# Designing a nanobody against a bacterial PqqD family protein

Our target is a bacterial protein of the PqqD family, or possibly one domain of it. The site lies mostly on beta strands, where hydrophobic and aromatic side chains sit among charged ones.

Here is the target: MKIKTMEIYKDNKPISRSIDLYLESDKLILLSYDSCKGFSEERIITVEDIDSLKKAMNVESDDDLFNKIKADYSKADAVDQFVNFLTDHEVQYIYHRFTN

And here is our starting nanobody: EVQLVESGGGLVQPGGSLRLSCAASGRDSSILALGWFRQAPGKGRELVASIVVISNRGYYPDSVEGRFTISRDNAKRMVYLQMNSLRAEDTAVYYCAALSDEMREENVKYWGQGTQVTVSS

Structure prediction before any mutation:
């Protein structure tokens, strides 16, 4: 219910990709949606321990967290790069994929 | 805990349309998607539409793509399935479902009671 959202990336070449951040129920969610002819895929990275993430990113507020993630991950490979960061800093995350 | 109650099933002619509704009540933060499954006599349950809660994006198997549309009204806590261009093979009991993971039957945490859809001349 208490949702904070921010679009951090969007392009349409060669496939359409949009990447958004959500803060919902004390979880941070990075969501990437890809689409083109006959294909759609949604990749969702959920971090339930936001304090662990804030420590890893050296920020203290939700606003700074969003701004830092936007600054570092406004790019097409954001999901892969964010997962690498989480893994490297031992921040727990959950990965889900939804596709046609 | 989540409760799901379907409505809107019935008899419809081939080529016709029908809109199913699912009233969702309660809360469960582990639910990632809502969806519709169907089961024809003598067959297993199969997914026909799903909607990801955070994104509101719908996903469909090839058998119904272009004909069925899933949607939500968050204010009314409703999930809908608009079924167009109905065919005899769409005849089944339709179940509203709440899922905690990928769109597979084994990940359904809550089922509705089911509503019968019959497509017949």
């Amino acid at each position: 219910m208490k949702i904070k959202t921010m679009e951090i990336y969007k392009d349409n070449k060669p496939i359409s990709r949009s990447i958004d951040l959500y803060l919902e129920s004390d979880k941070l969610i990075l969501l990437s949606y890809d689409s083109c002819k006959g294909f759609s895929e949604e990749r969702i990275i959920t971090v339930e321990d936001i304090d662990s993430l804030k420590k890893a990113m050296n920020v203290e507020s939700d606003d700074d967290l969003f701004n830092k993630i936007k600054a570092d991950y406004s790019k097409a490979d954001a999901v892969d790069q964010f997962v690498n960061f989480l893994t490297d800093h031992e921040v727990q995350y959950i990965y889900h994929r939804f596709t046609n | 805990e989540v409760q799901l109650v379907e409505s809107g099933g019935g008899l419809v002619q081939p080529g016709g349309s029908l809109r199913l509704s699912c009233a969702a009540s309660g809360r469960d933060s582990s639910i990632l998607a809502l969806g519709w499954f169907r089961q024809a006599p003598g067959k297993g349950r199969e997914l026909v539409a799903s909607i990801v809660v955070i994104s509101n994006r719908g996903y469909y198997p090839d058998s119904v793509e272009g004909r069925f549309t899933i949607s939500r009204d968050n204010a009314k806590r409703m999930v809908y399935l608009q079924m167009n261009s109905l065919r005899a093979e769409d005849t089944a009991v339709y179940y509203c479902a709440a899922l905690s993971d990928e769109m597979r039957e084994e990940n359904v945490k809550y089922w509705g009671q089911g509503t019968q859809v019959t497509v017949s001349s």

Numbering runs sequentially along each chain, without an antibody scheme. Every structure and outcome we discuss is computed rather than measured.

At the start, most contacts come from the binder's second recognition loop, CDR2. Its V52, S55, R57 and Y59 surround target E42, while its I54 rests against target Y22 and I29. CDR1 and CDR3 reach the patch around target H96 and F98. A script picks the substitutions, and we compare each trial with the best design so far, the reference.

## Trial 1: L32E, R57L and Y59W

Together, L32E, R57L and Y59W are predicted to be very harmful. In the reference, binder L32 touches target H96, while binder R57 and Y59 give target E42 a salt bridge and a hydrogen bond. The substitutions remove the charge and hydroxyl serving that carboxylate, which may be why the variant cannot be placed reliably.

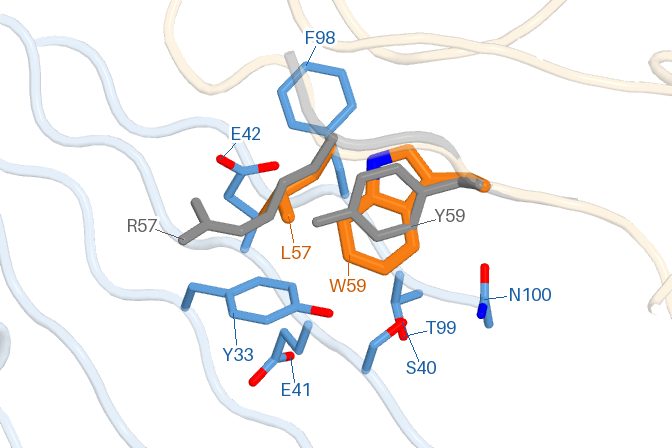
Y59W and R57L are overlaid on the reference pose near target Y33, E42 and F98, with old side chains gray, new ones orange and target residues blue. Each close-up shows one of several predicted models, with close polar atoms joined by dashes; only those that persist from model to model count as bonds in the text.

## Trial 2: V52L, S55T and E102K

With V52L, S55T and E102K, the nanobody is predicted to bind much more weakly. Binder V52 normally lies against target E42 and F98, and binder S55 hydrogen-bonds to that glutamate. Both grow, while a CDR3 charge grazing target R97 and F98 turns positive. Crowding or repulsion is plausible, but we have no dependable structure to check.

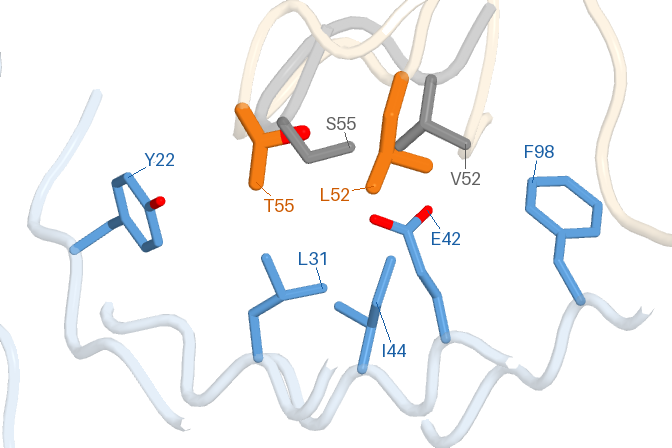
V52L and S55T appear beside target E42, I44 and F98.

## Trial 3: I54A and Y59H

The pair I54A and Y59H is computed to be unfavorable. Alanine offers less hydrophobic surface to target Y22 and I29, and histidine may not reach target E42 as tyrosine does. These are inferences, since the variant's position is uncertain.

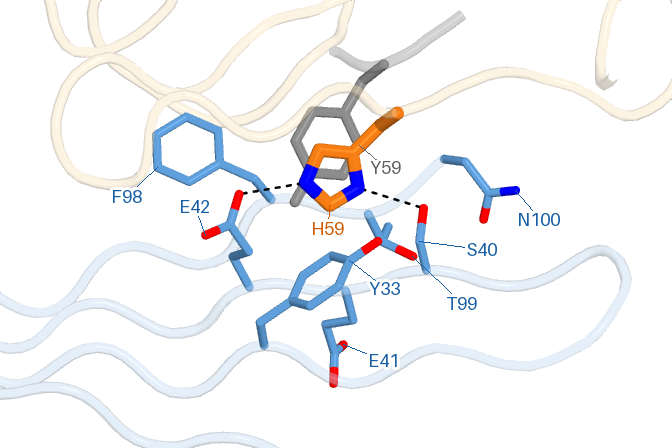
Y59H is shown with target S40, E42, F98 and N100.

## Trial 4: S29I and L32Y

For S29I and L32Y, both in CDR1, the predicted effect is negative. Isoleucine only brushes target K27, as serine does, and tyrosine keeps leucine's contact with target H96. The contacts do not explain this loss.

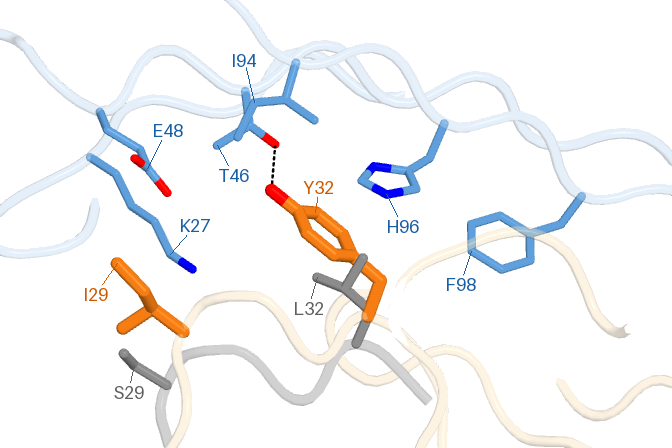
L32Y and S29I are drawn with target K27, H96 and F98.

## Trial 5: S29E, V52F and Y59F

Combining S29E, V52F and Y59F is predicted to destabilize the complex greatly, and no clear binding mode emerges. Y59F removes the hydroxyl that bonds to target E42, and V52F may crowd the same area. Any attraction between the new glutamate and target K27 apparently fails to compensate.

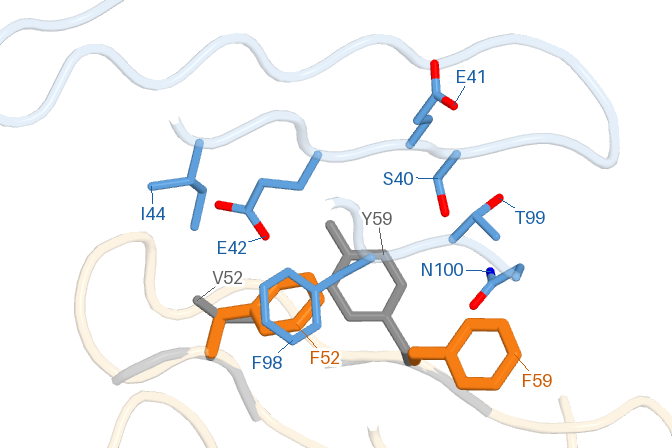
Y59F and V52F are laid onto the reference pose beside target E42, I44 and F98.

## Trial 6: S29K, R57Q and Y59N

Next, S29K, R57Q and Y59N are computed to be highly unfavorable. Neutral glutamine cannot replace arginine's salt bridge to target E42, and asparagine lacks the ring that lies along the target's strands. S29K also puts a positive charge near target K27. Any of these could contribute, but the new contacts are unresolved.

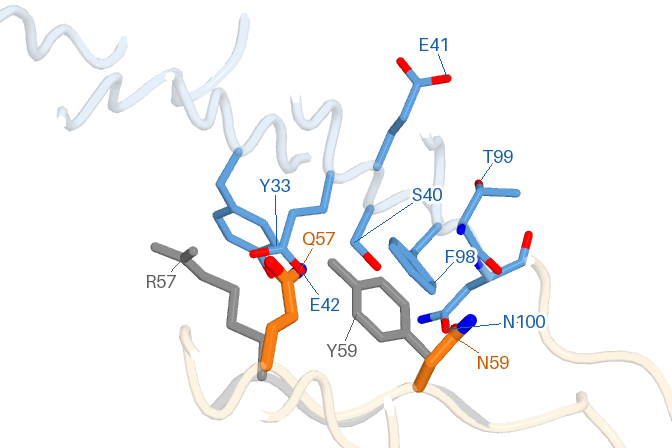
Y59N and R57Q are superimposed on the reference pose near target Y33, E42 and N100.

## Trial 7: L32Y and S55G

A variant carrying L32Y and S55G is predicted to bind far more weakly. It has no settled orientation, so we reason from the reference. Glycine removes the serine hydroxyl that bonds to target E42 and may loosen CDR2, while tyrosine adds bulk beside target H96.

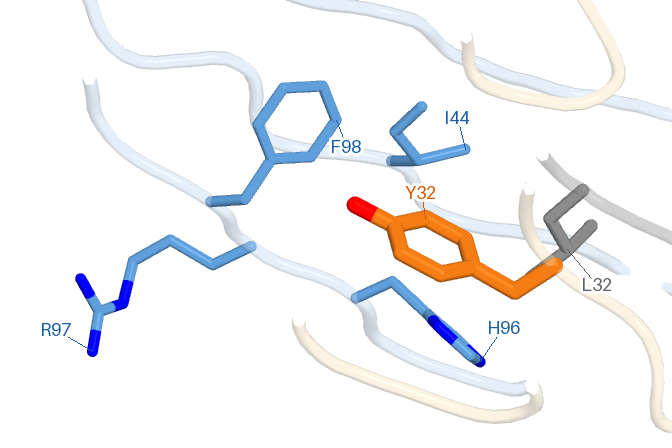
L32Y appears with target I44, H96 and F98.

## Trial 8: S55Q, S100P and D101P

The predicted effect of S55Q, S100P and D101P is strongly negative. In the reference CDR3, S100 skims target H96 and binder D101 hydrogen-bonds to it. Consecutive prolines could distort this loop, and glutamine may be too long to copy serine's bond to target E42. The modelled complex is too uncertain to tell.

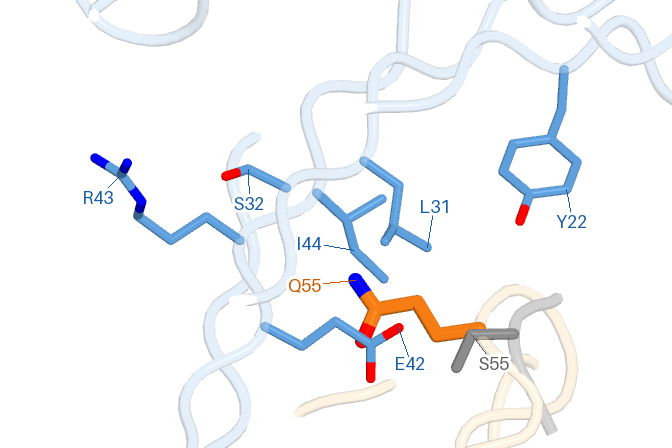
S55Q is overlaid on the reference pose among target Y22, L31, E42 and I44.

## Trial 9: I54V and Y59V

I54V with Y59V is predicted to be severely harmful. Both shrink CDR2 side chains, and the second gives up a ring and hydroxyl spanning target S40, E42 and F98 through N100. Lost surface and hydrogen bonding could explain why no convincing placement appears.

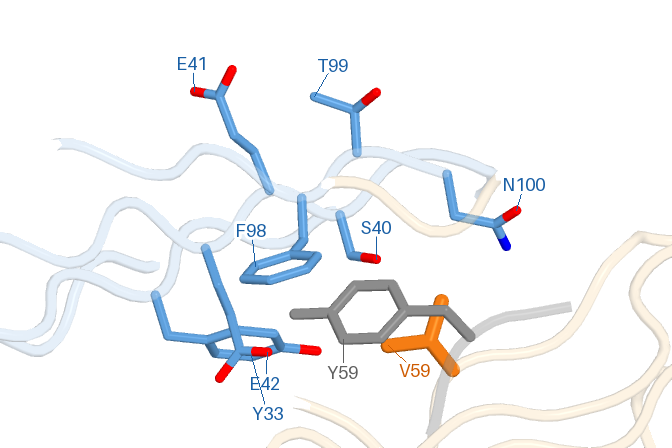
Y59V is shown against target S40, E42, F98 and N100.

## Trial 10: R27H, S29V and S55R

R27H, S29V and S55R are predicted to destabilize the complex sharply. Binder R27 and S29 make only glancing contact with target M1 and K27, respectively. A new arginine near target E42 sounds attractive, but binder R57 already pairs with that charge, and serine's space may be too small. We lack a trustworthy structure to confirm this.

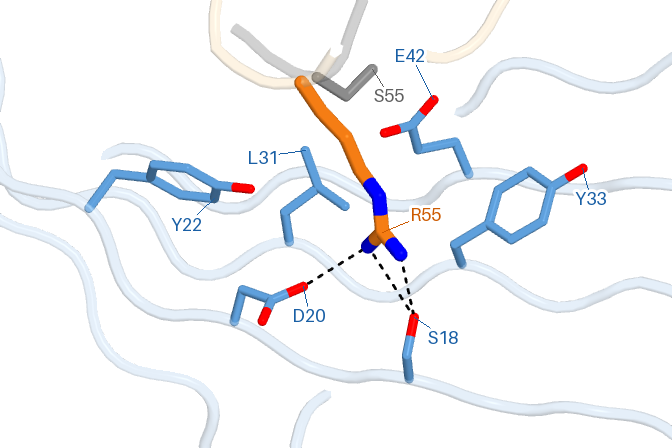
S55R is drawn with target D20, Y22, Y33 and E42.

## Trial 11: L32Y and R57L

Pairing L32Y with R57L is computed to be very unfavorable, and the binding geometry is left undefined. Binder R57 lies against target Y33 and forms a salt bridge with target E42, which leucine cannot do. That is a plausible cost, though the tyrosine beside target H96 may share the blame.

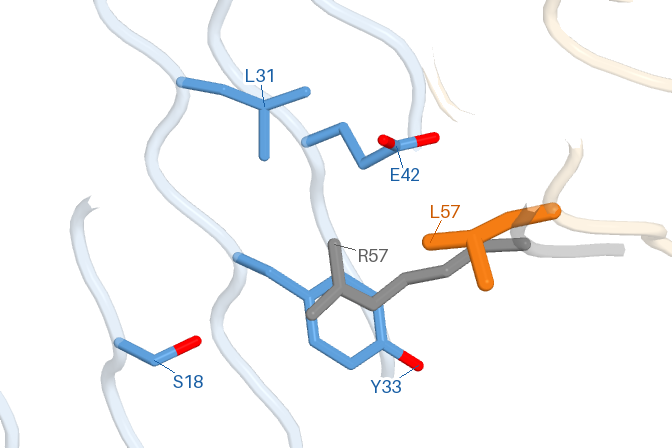
R57L appears beside target L31, Y33 and E42.

## Trial 12: I54V and Y59S

With I54V and Y59S, binding is predicted to be much weaker. Valine trims the side chain facing target Y22 and I29. Serine keeps a hydroxyl but probably cannot carry it as far as target E42, although we cannot place this variant with confidence.

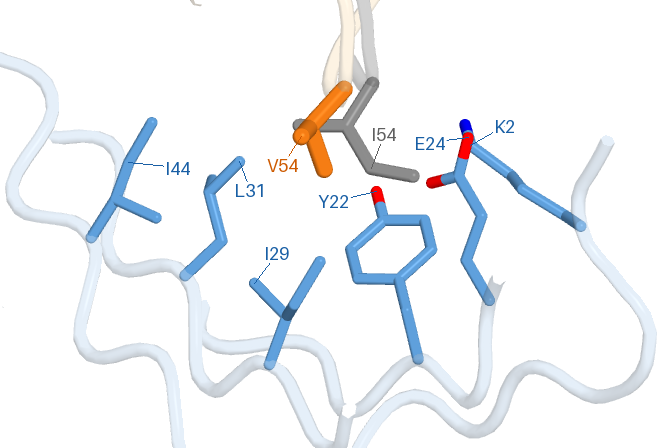
I54V is shown among target Y22, I29, L31 and I44.

## Trial 13: N56D and L99A

N56D in CDR2 and L99A in CDR3 are together predicted to be helpful. Neither position contacts the target steadily, before or after. Elsewhere, binder I54, D101 and E102 gain close contacts with target I44, H96 and F98, respectively, while binder M103 leaves target F98. Perhaps the loops settle differently, though we cannot credit either substitution alone. Both carry forward into the new reference.

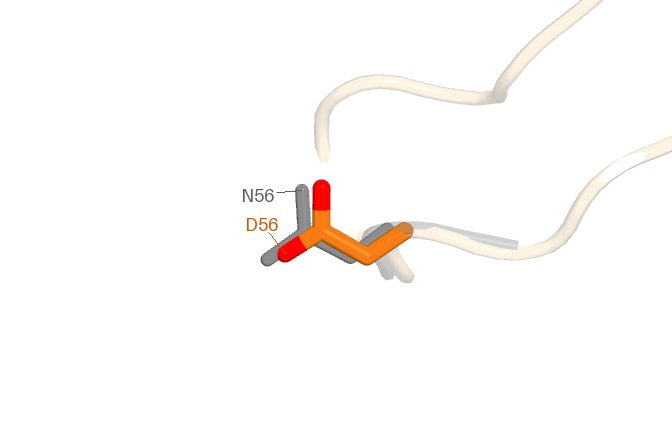
N56D is shown with no target residue near enough to draw.

## Trial 14: I54L, S55T and G58S

For I54L, S55T and G58S, the predicted effect is negative and large. At binder position 54, leucine still touches target I29 and I44, but loses target Y22 and a backbone hydrogen bond to target K2. Threonine keeps the bond to target E42 and adds contact with target L31, while binder position 58 still has no steady partner.

Binder D101 gains a hydrogen bond to target H96, but binder V52 leaves target E42. Altered side-chain shapes may shift CDR2 enough to outweigh the gains.

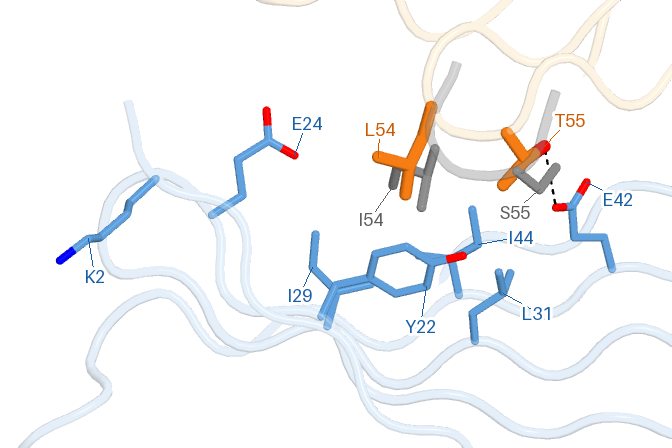
I54L and S55T appear with target K2, Y22, I29, L31 and E42.

## Trial 15: S29F and Y59W

S29F plus Y59W is predicted to be highly harmful, leaving no reliable arrangement of the chains. Phenylalanine adds bulk where serine only grazes target K27. Tryptophan stays aromatic, but its larger ring probably cannot reproduce tyrosine's hydrogen bond to target E42.

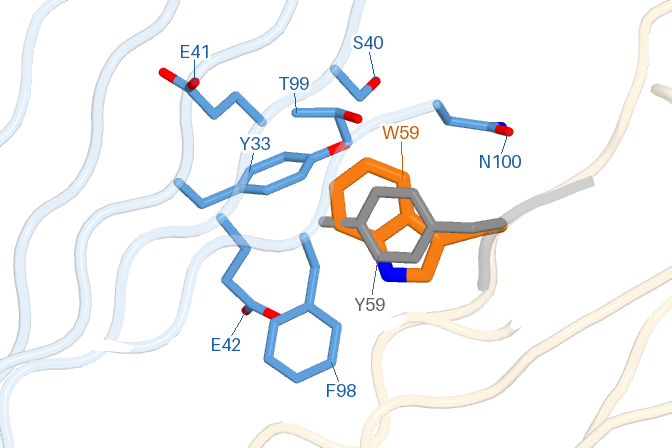
Y59W is drawn beside target S40, E42, F98 and N100.

## Trial 16: A33Q, V52L and S100Y

With A33Q, V52L and S100Y, the nanobody is predicted to bind more tightly. The longer leucine keeps valine's contacts with target E42 and F98 and also reaches target I44. The new glutamine and tyrosine, like their predecessors, only brush target F98 and H96, respectively.

Binder L32 gains target I44 and F98, and binder S29 gains a backbone hydrogen bond to target K27. In exchange, binder I54 leaves target I44, binder Y59 leaves target T99, and binder S55 loses its bond to target E42.

Better hydrophobic filling is a reasonable guess, but V52L also appears in the unfavorable trial 2, so its context seems to matter. All three substitutions enter the reference.

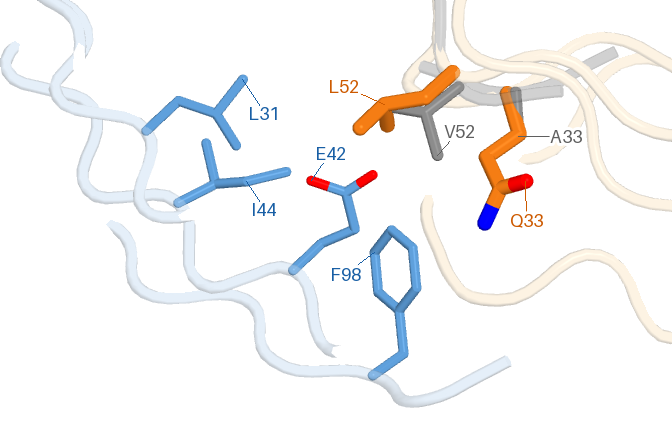
V52L and A33Q are shown with target L31, E42, I44 and F98.

## Trial 17: L52R, Y59R and Y100W

L52R, Y59R and Y100W are computed to be strongly unfavorable. Although target E42 is nearby, L52R puts a charge against hydrophobic target I44 and F98, and Y59R gives up tyrosine's fit against target E42 and N100. Y100W enlarges a residue only skimming target H96. With no credible placement, the cause remains uncertain.

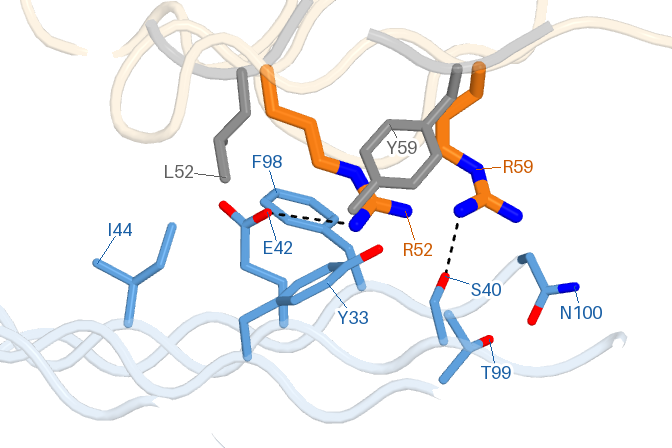
L52R and Y59R appear near target E42, I44, F98 and N100.

## Trial 18: L52I and Y59W

Together, L52I and Y59W are predicted to destabilize the complex greatly. Isoleucine keeps target E42 and F98 but misses target I44, which binder L32 also loses. Tryptophan still touches target N100 but neither contacts nor hydrogen-bonds to target E42. Binder S55 regains its bond to that glutamate and binder I54 reaches target L31, apparently without making up the difference.

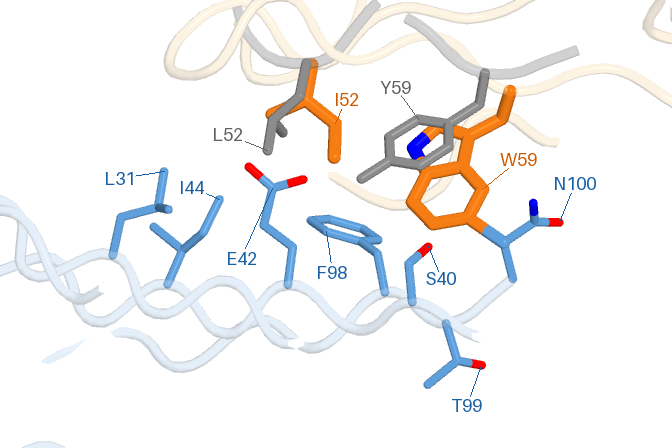
L52I and Y59W are drawn with target E42, I44, F98 and N100.

## The resulting design: A33Q, V52L, N56D, L99A and S100Y

The best design comes from trial 16 and includes the substitutions of trial 13. It is predicted to bind much more tightly than the start, with moderate confidence in the modelled interface.

Here is its sequence: EVQLVESGGGLVQPGGSLRLSCAASGRDSSILQLGWFRQAPGKGRELVASILVISDRGYYPDSVEGRFTISRDNAKRMVYLQMNSLRAEDTAVYYCAAAYDEMREENVKYWGQGTQVTVSS

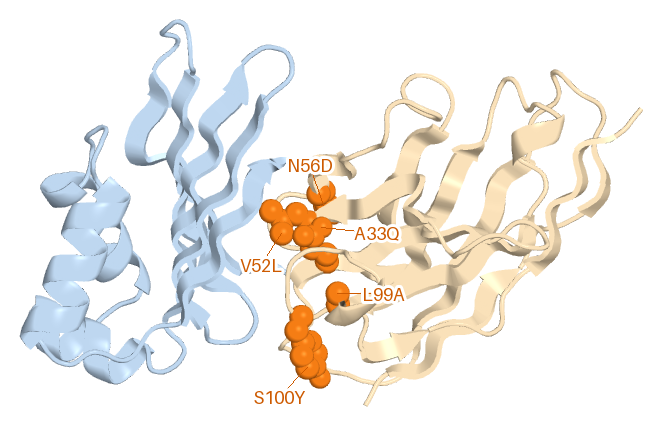
The whole complex shows the target in pale blue and the binder in pale orange, with side chains changed from the start as orange spheres.

So what does this target want? Around target E42, the predictions favor a positive charge and an aromatic hydroxyl: binder R57 supplies the salt bridge while resting on target Y33, and binder Y59 supplies the hydrogen bond. Every variant replacing either is computed to be unfavorable, though each also carries other substitutions.

They also favor aliphatic side chains of a particular shape. Binder L32 and L52 cover target I44 and F98, while binder I54 meets target Y22 and I29 and makes a backbone hydrogen bond with target K2. Around this center, binder S29 hydrogen-bonds to target K27, and binder D101 and E102 rest against target H96 and F98. Binder R72, in the framework, lies near the like charge of target K2, a possible weakness left untested.

The predictions argue against removing the arginine and tyrosine partners of target E42, shrinking or reshaping binder I54, and putting rings or charges at binder positions 32 and 52. They favor preserving this center while exploring modest changes in hydrophobic reach, along with neighboring loop positions that make no steady contact themselves.